A valine wedged between the two cysteines of the heme-binding motif marks the site studied here, on a cytochrome c from Alcaligenaceae. The binder is a nanobody. All structures and binding effects below are predicted by a model, and none should be taken as an experimental result.

Target: MKFAFAFAGLSLLVSSAAWANDAQLQRGKELFVSKAVPACAVCHTLKDAGSQGAIGPNLDELKPSADRIMKVLKDGMGAMPSFANSLSQEDMEAVTAYVVKSTGQ

Starting nanobody: EVQLQESGGGLVQAGGSLRLSCAASGSFSNINLIGWYRQAPGKQREVVAVIDSGGRTGYVDSVKGRFTISRDNAKNTVYLQMNSLKPEDTAVYYCNVHFRDPSRGDEWGKGTLVTVSS

In silico complex, binder last:
């Protein structure tokens, strides 16, 4: 009796985002609280950041999607300036990742 | 191009007051957001206060209740009234403007030194 064991190659999609993104989340919080120009915290409420800014929406309540955050960072909206000339793509992604995680998404 | 000139810095004792001015060489009509920032020696530049085109304001927690940002559109000037000054307020204070056209980005002033002695 010959039983051929077919190794079904289970592609383990290791979510490198969870482990490699610790630095990204730290950078995103740093930008949110202090290093962005202006810092997001002076206009937005986000509990994890300890911010209570009220010019822009409360992010804990809005719970914006990653795509929405990236779009407004790039384009600006109303009183929110565009960050396309002051933040790299990587830094915009870092802020986005931080806000998404901090709002439970 | 908009040029920004800060003035009103100087030496003041703790508990004192100063008023900073930021005069723009061009019209504020193309400016979306104006802010005051500060950098103490050996520290990162931080936002102090912002004001939008509608007059809404935001402040860092350490200055709330002590500092007031305001603007005079007719004079193309932004002010920072600083009351109850503390030694930790010692810094170079910079004005910054964000243009309504995102391709223009922002512009910085050259800064004005504020020293608060204890």

Numbering runs sequentially along each chain rather than following an antibody scheme. That valine is target V42, and binder V47 and V50 rest against it. The site continues across target loops bearing V37, P38, I55 and the stretch from G78 to N85. Every substitution is in the binder, and each trial is compared with the parent, the best design so far.

## Trial 1: positions 33 and 96

L33→W enlarges a CDR1 leucine lying against target P38 and P81, while N96→E charges a CDR3 position with no steady target contact. Predicted affinity falls sharply. The model cannot place the variant reliably; tryptophan may crowd the prolines, though the glutamate could also contribute.

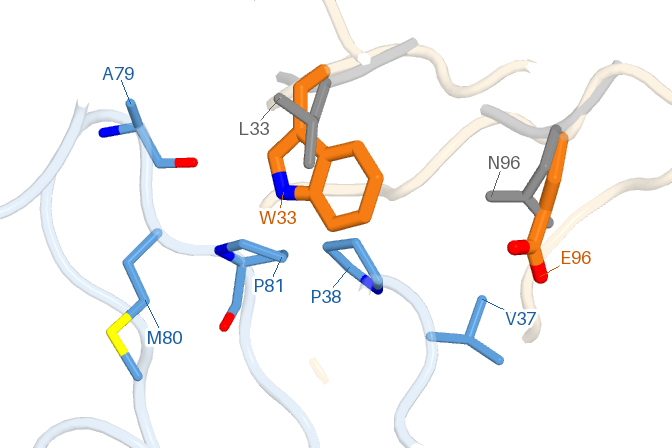
L33→W and N96→E on the parent's pose near target P38 and P81, with old side chains gray, new ones orange and target residues blue. Here and below, any dashes link polar atoms that lie close in one sampled model; the description keeps to bonds found in a majority of the models.

## Trial 2: positions 50 and 98

V50→Y replaces the CDR2 valine against target V42. H98→S shortens a histidine that hydrogen-bonds to the target V37 backbone and touches P38 and P81. The calculation strongly disfavors the pair. No dependable pose emerges, perhaps because tyrosine overfills one spot while serine underfills another.

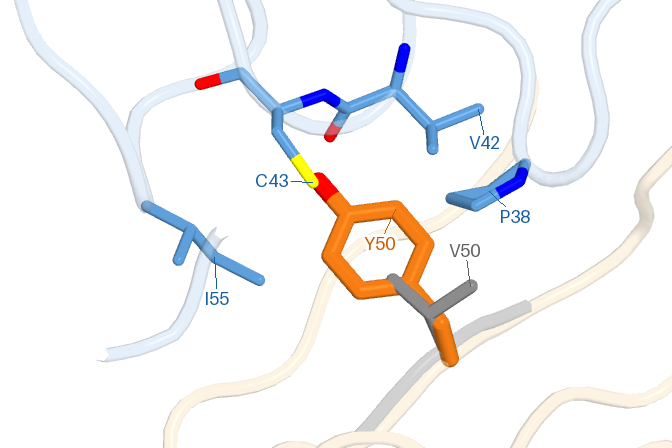
V50→Y on the parent's pose, beside target V42.

## Trial 3: positions 56 and 102

Binder R56 lies along target I55 and hydrogen-bonds to its backbone, while binder P102 makes a backbone hydrogen bond to target N85. With R56→V and P102→V, predicted binding is greatly reduced. The pose is uncertain. Valine lacks both arginine's donor groups and proline's rigidity, and either could matter.

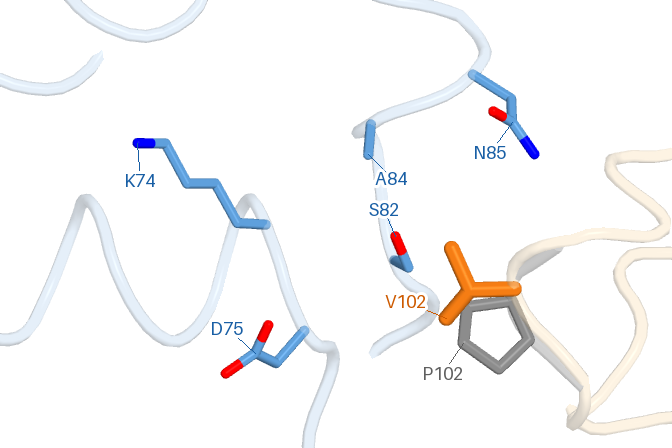
P102→V on the parent's pose, near target A84 and N85.

## Trial 4: positions 58 and 106

G58→H adds a ring where glycine grazes target V42 and I55, and D106→L replaces an aspartate brushing target V37. This variant is far less likely to bind, by the model. Its placement is unresolved, possibly because histidine needs too much room.

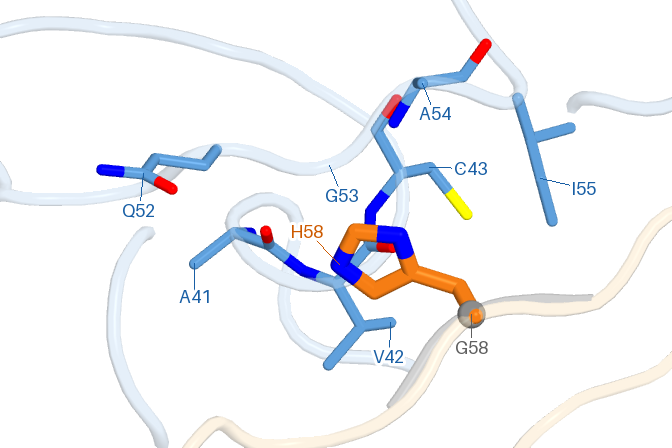
G58→H on the parent's pose, near target V42 and I55.

## Trial 5: positions 32, 58 and 98

N32→A removes a side chain hydrogen-bonded to the target G78 backbone. G58→A adds a methyl near target V42 and I55, and H98→R replaces the histidine against target V37, P38 and P81. Predicted affinity decreases steeply.

Binder A58 packs against both neighbors, but A32 has no steady contact, and R98 loses target P38 while keeping the others. The pose shifts, separating binder L33, V50 and D52 from target P81, V42 and A79, respectively. The longer arginine may be displacing the binder.

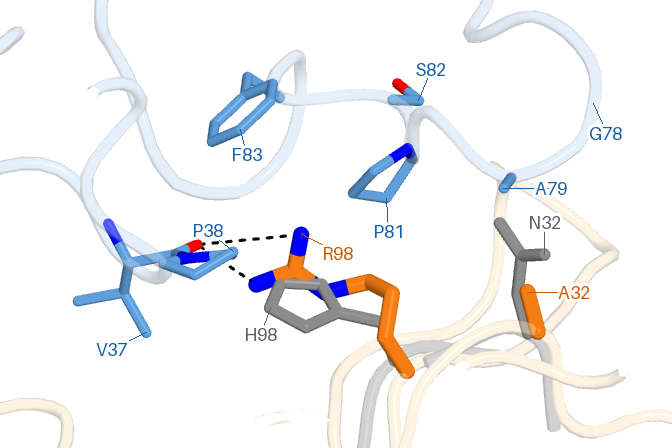
H98→R and N32→A near target V37, P38, G78 and P81.

## Trial 6: positions 33 and 56

L33→V shortens the leucine on target P38 and P81, and R56→I replaces the arginine bonded to target I55. Predicted binding is much reduced, with no trustworthy pose. Both changes sacrifice reach, which hydrophobic character alone apparently cannot replace.

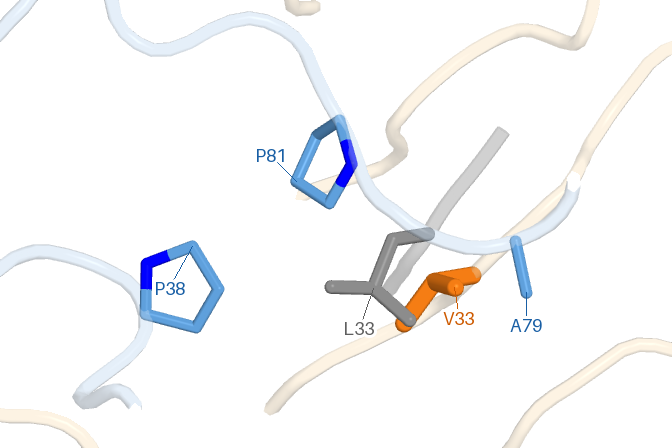
L33→V near target P38, A79 and P81.

## Trial 7: positions 50, 56 and 96

V50→S makes the contact with target V42 polar, R56→Q shortens the partner of target I55, and N96→M alters a position without steady contact. The combination is heavily disfavored by the calculation. No pose is convincing; weaker coverage of those hydrophobic target residues is one possible cause.

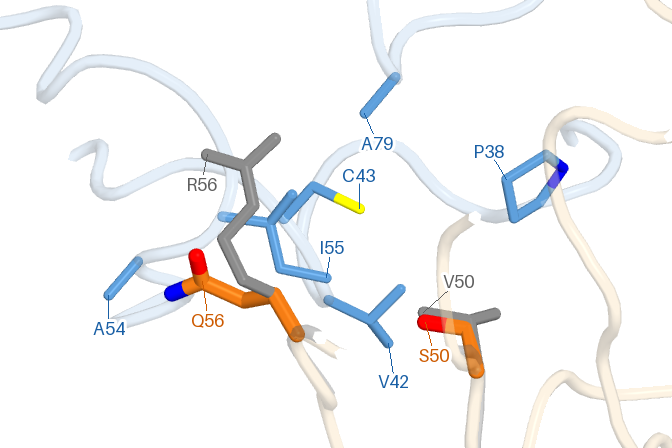
R56→Q and V50→S on the parent's pose, near target V42 and I55.

## Trial 8: positions 28 and 29

F28→L and S29→F change CDR1 residues that have no steady target contact. Predicted affinity rises, and this variant becomes the parent. Neither new residue engages the target, so contacts do not explain the gain; an effect on loop shape is conceivable.

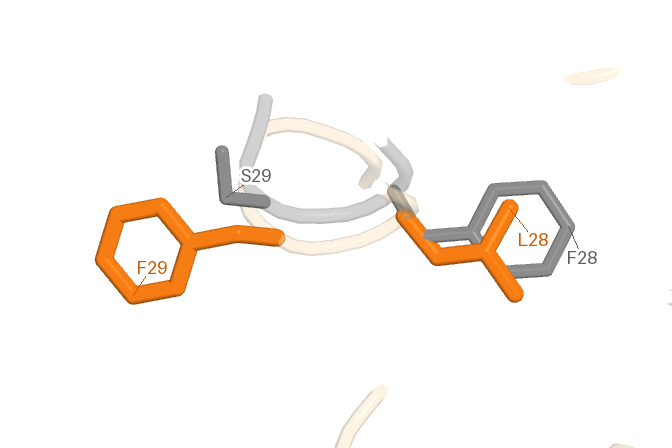
F28→L and S29→F, with no target residue close enough to draw.

## Trial 9: positions 59, 103 and 106

Y59→H, S103→D and D106→Y alter residues that skim target V42, N85 and V37, respectively. Predicted binding is essentially unchanged, and the parent stays. Binder H59 and D103 remain marginal, while Y106 settles against target N85 and S86. That gain may be offset as binder V47 loses target V42 and binder H98 loses target P38.

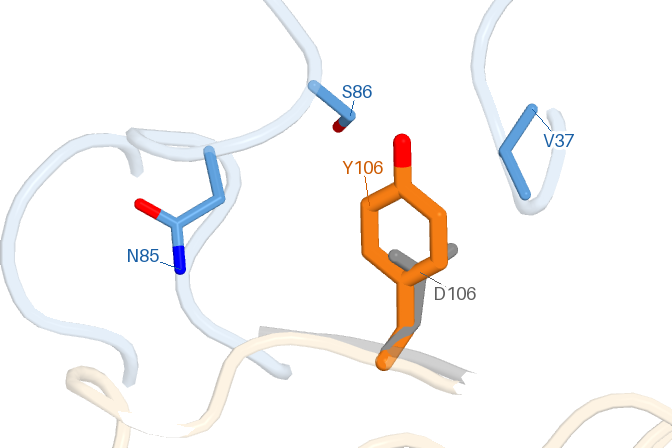
D106→Y near target V37, N85 and S86.

## Trial 10: positions 57, 58 and 103

T57→I, G58→P and S103→R replace light contacts with target I55, with V42 and I55, and with N85, respectively. By the model, the variant is much less likely to bind. It has no reliable pose. Proline could distort the CDR2 backbone, although its effect is not isolated.

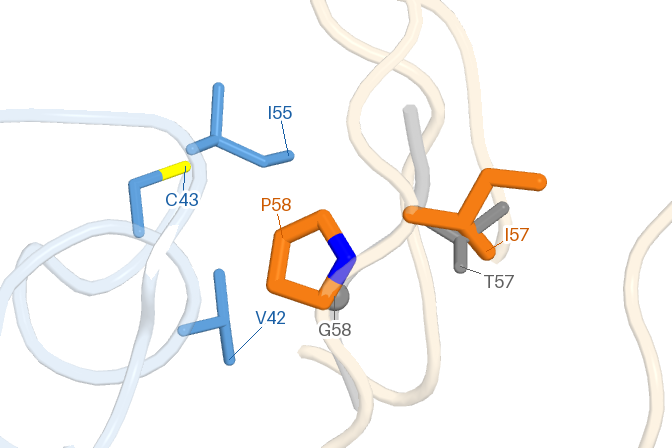
G58→P and T57→I on the parent's pose, near target V42 and I55.

## Trial 11: positions 58, 101 and 106

G58→S adds a small polar side chain where glycine grazes target V42 and I55. D101→G removes an aspartate without steady contact, and D106→P replaces one brushing target V37. Predicted affinity increases, and all three carry forward into the new parent.

Binder S58 hydrogen-bonds to the target V42 backbone and packs against V42 and I55. Binder G101 just reaches target D75 and S82, and P106 makes no steady contact. Serine's close fit is an attractive explanation, but removing two negative charges or reshaping CDR3 may also help.

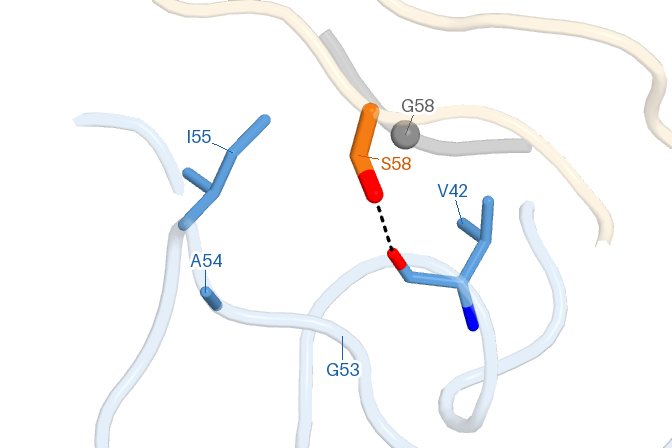
G58→S beside target V42 and I55.

## Trial 12: positions 58 and 102

S58→N enlarges the serine bonded to target V42, and P102→T replaces the proline whose backbone bonds to target N85. Predicted affinity falls a long way, and the pose is uncertain. Asparagine may be too large, or CDR3 may need proline's constraint.

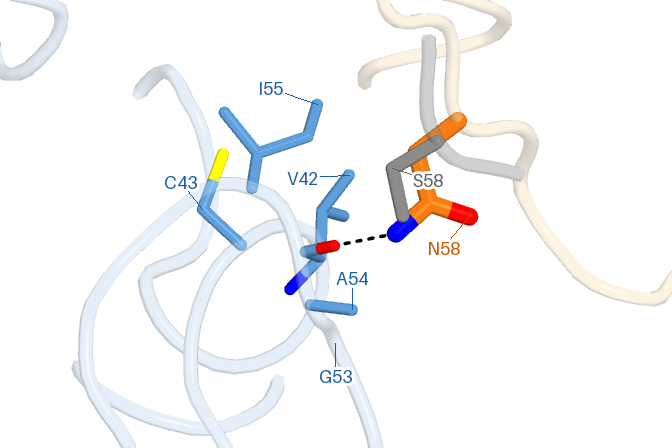
S58→N near target V42 and I55.

## Trial 13: positions 58, 100 and 105

S58→G removes the hydroxyl bonded to target V42, while R100→S and G105→P change residues grazing target G78 and N85, respectively. The calculation strongly disfavors this set. Without a credible pose, a lost hydrogen bond cannot be distinguished from a disturbed CDR3.

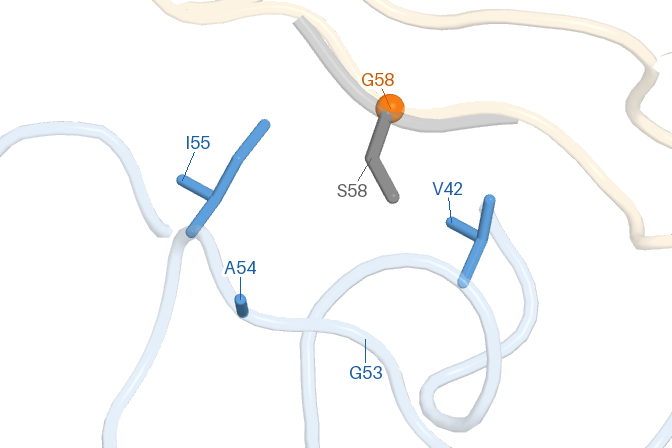
S58→G on the parent's pose, near target V42 and I55.

## Trial 14: positions 33 and 52

L33→F puts an aromatic ring in place of the leucine on target P38 and P81, and D52→S shortens the aspartate against target A79. Predicted binding drops sharply, with no settled pose. Larger and smaller replacements for L33 have fared poorly, suggesting a shape requirement, though each came with another substitution.

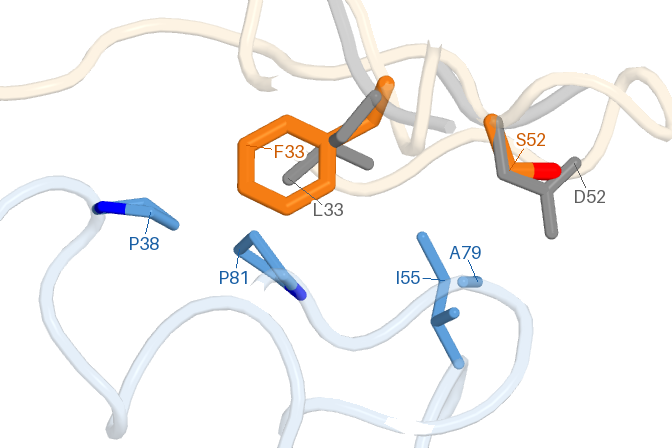
L33→F and D52→S on the parent's pose, near target P38, A79 and P81.

## Trial 15: positions 52 and 58

D52→W adds bulk against target A79, and S58→D charges the residue bonded to target V42. The result is far less likely to bind, by the model, and cannot be placed with confidence. Tryptophan may clash, and aspartate cannot ordinarily donate a hydrogen bond to a backbone carbonyl.

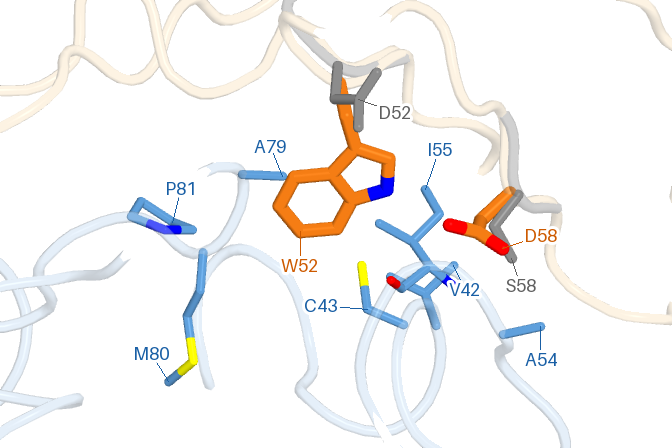
S58→D and D52→W on the parent's pose, near target V42, I55 and A79.

## Trial 16: positions 57 and 59

T57→I and Y59→E change residues at the fringes of target I55 and V42, respectively. Predicted affinity holds about level, so the parent is kept. Both contacts stay slight. This tolerance suggests that T57→I was not the main problem in trial 10.

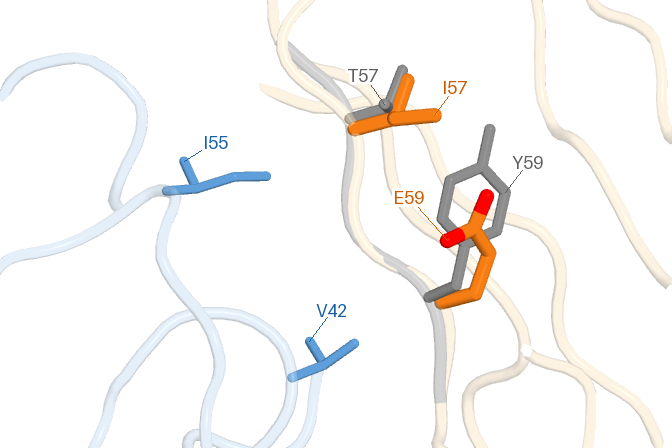
T57→I and Y59→E near target V42 and I55.

## Trial 17: positions 58 and 100

S58→G removes the serine bonded to target V42, and R100→S shortens the arginine grazing target G78, this time without altering binder G105. Predicted affinity decreases greatly. Binder G58 only skims target V42 and I55, and S100 has no steady contact. The lost hydrogen bond and packing plausibly matter, but R100 may contribute too.

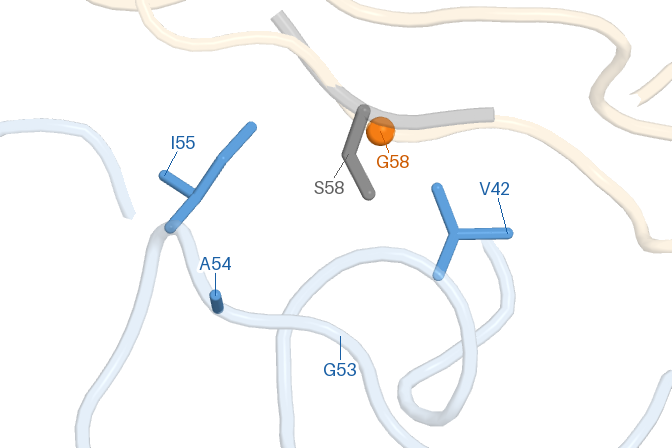
S58→G beside target V42 and I55.

## Trial 18: positions 32 and 104

N32→A removes the asparagine bonded to the target G78 backbone, and R104→V replaces an arginine brushing target N85. Predicted binding is about the same, and the parent remains.

Binder A32 rests on target A79 and P81, while V104 stays peripheral. The backbones of binder F99 and S103 gain hydrogen bonds to target S82 and N85, respectively, but binder L33 loses target P38. These exchanges may cancel, and they suggest that N32→A alone does not explain trial 5.

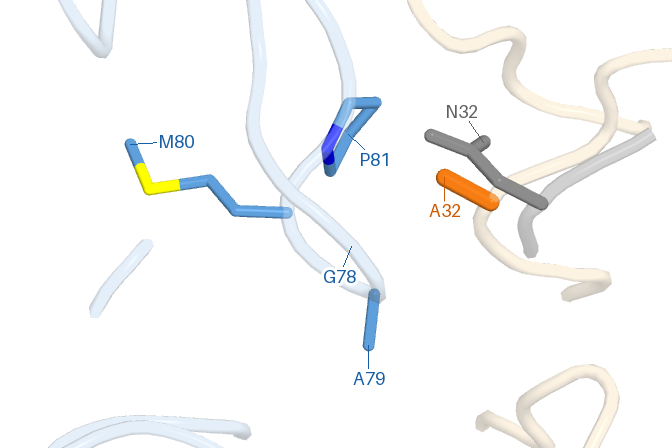
N32→A near target G78, A79 and P81.

## Trial 19: positions 52, 100 and 101

D52→G deletes the side chain against target A79. R100→K and G101→K place lysines where the parent grazes target G78, and D75 and S82, respectively. The variant is strongly disfavored by the calculation.

None of the new residues holds a target contact. Binder R56, H98 and S103 gain hydrogen bonds to target A54, V37 and N85, respectively, yet these apparently cannot compensate, perhaps because the packing on A79 is gone.

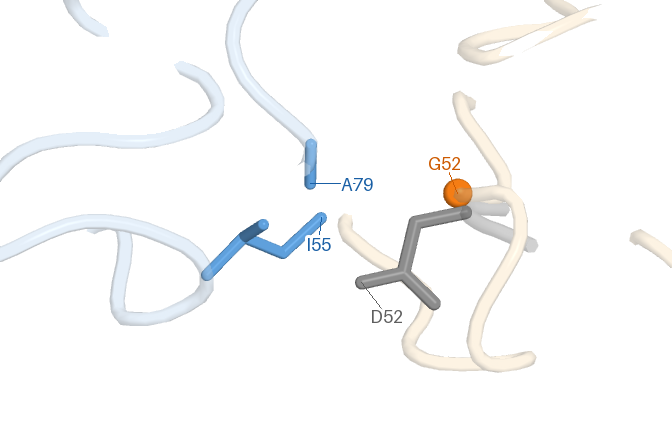
D52→G near target I55 and A79.

## What the target asks of a binder

The best design comes from trial 11 and carries F28→L, S29→F, G58→S, D101→G and D106→P. Its predicted binding is much improved over the start, and its interface is modelled with confidence.

Final nanobody: EVQLQESGGGLVQAGGSLRLSCAASGSLFNINLIGWYRQAPGKQREVVAVIDSGGRTSYVDSVKGRFTISRDNAKNTVYLQMNSLKPEDTAVYYCNVHFRGPSRGPEWGKGTLVTVSS

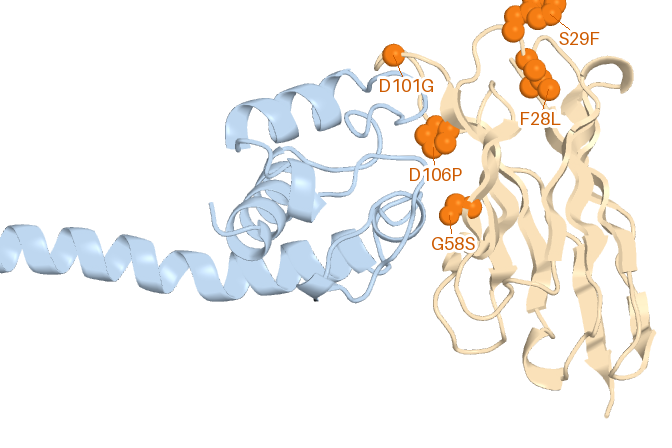
The final complex, with the target pale blue, the binder pale orange and side chains that differ from the start as orange spheres.

The predictions favor closely fitted nonpolar contacts supported by hydrogen bonds to the target's backbone. Around target V42 and I55, they favor compact valines at binder 47 and 50, a small hydrogen-bonding serine at 58 and a long donor, arginine, at 56. Target P38 and P81 are covered by binder L33 and H98, while the aromatic framework residues Y37 and W108 meet target V37. Binder D52 against target A79 and P102 at target N85 are worth keeping, as is the grazing R100.

Binder positions 32, 57, 59, 103, 104 and 106 accept at least some change. The calculations argue against bulky residues at 50, 52 and 58, resizing 33, shortening 56 or trading existing packing for extra hydrogen bonds. Because every trial combines substitutions, each single-position preference remains an inference.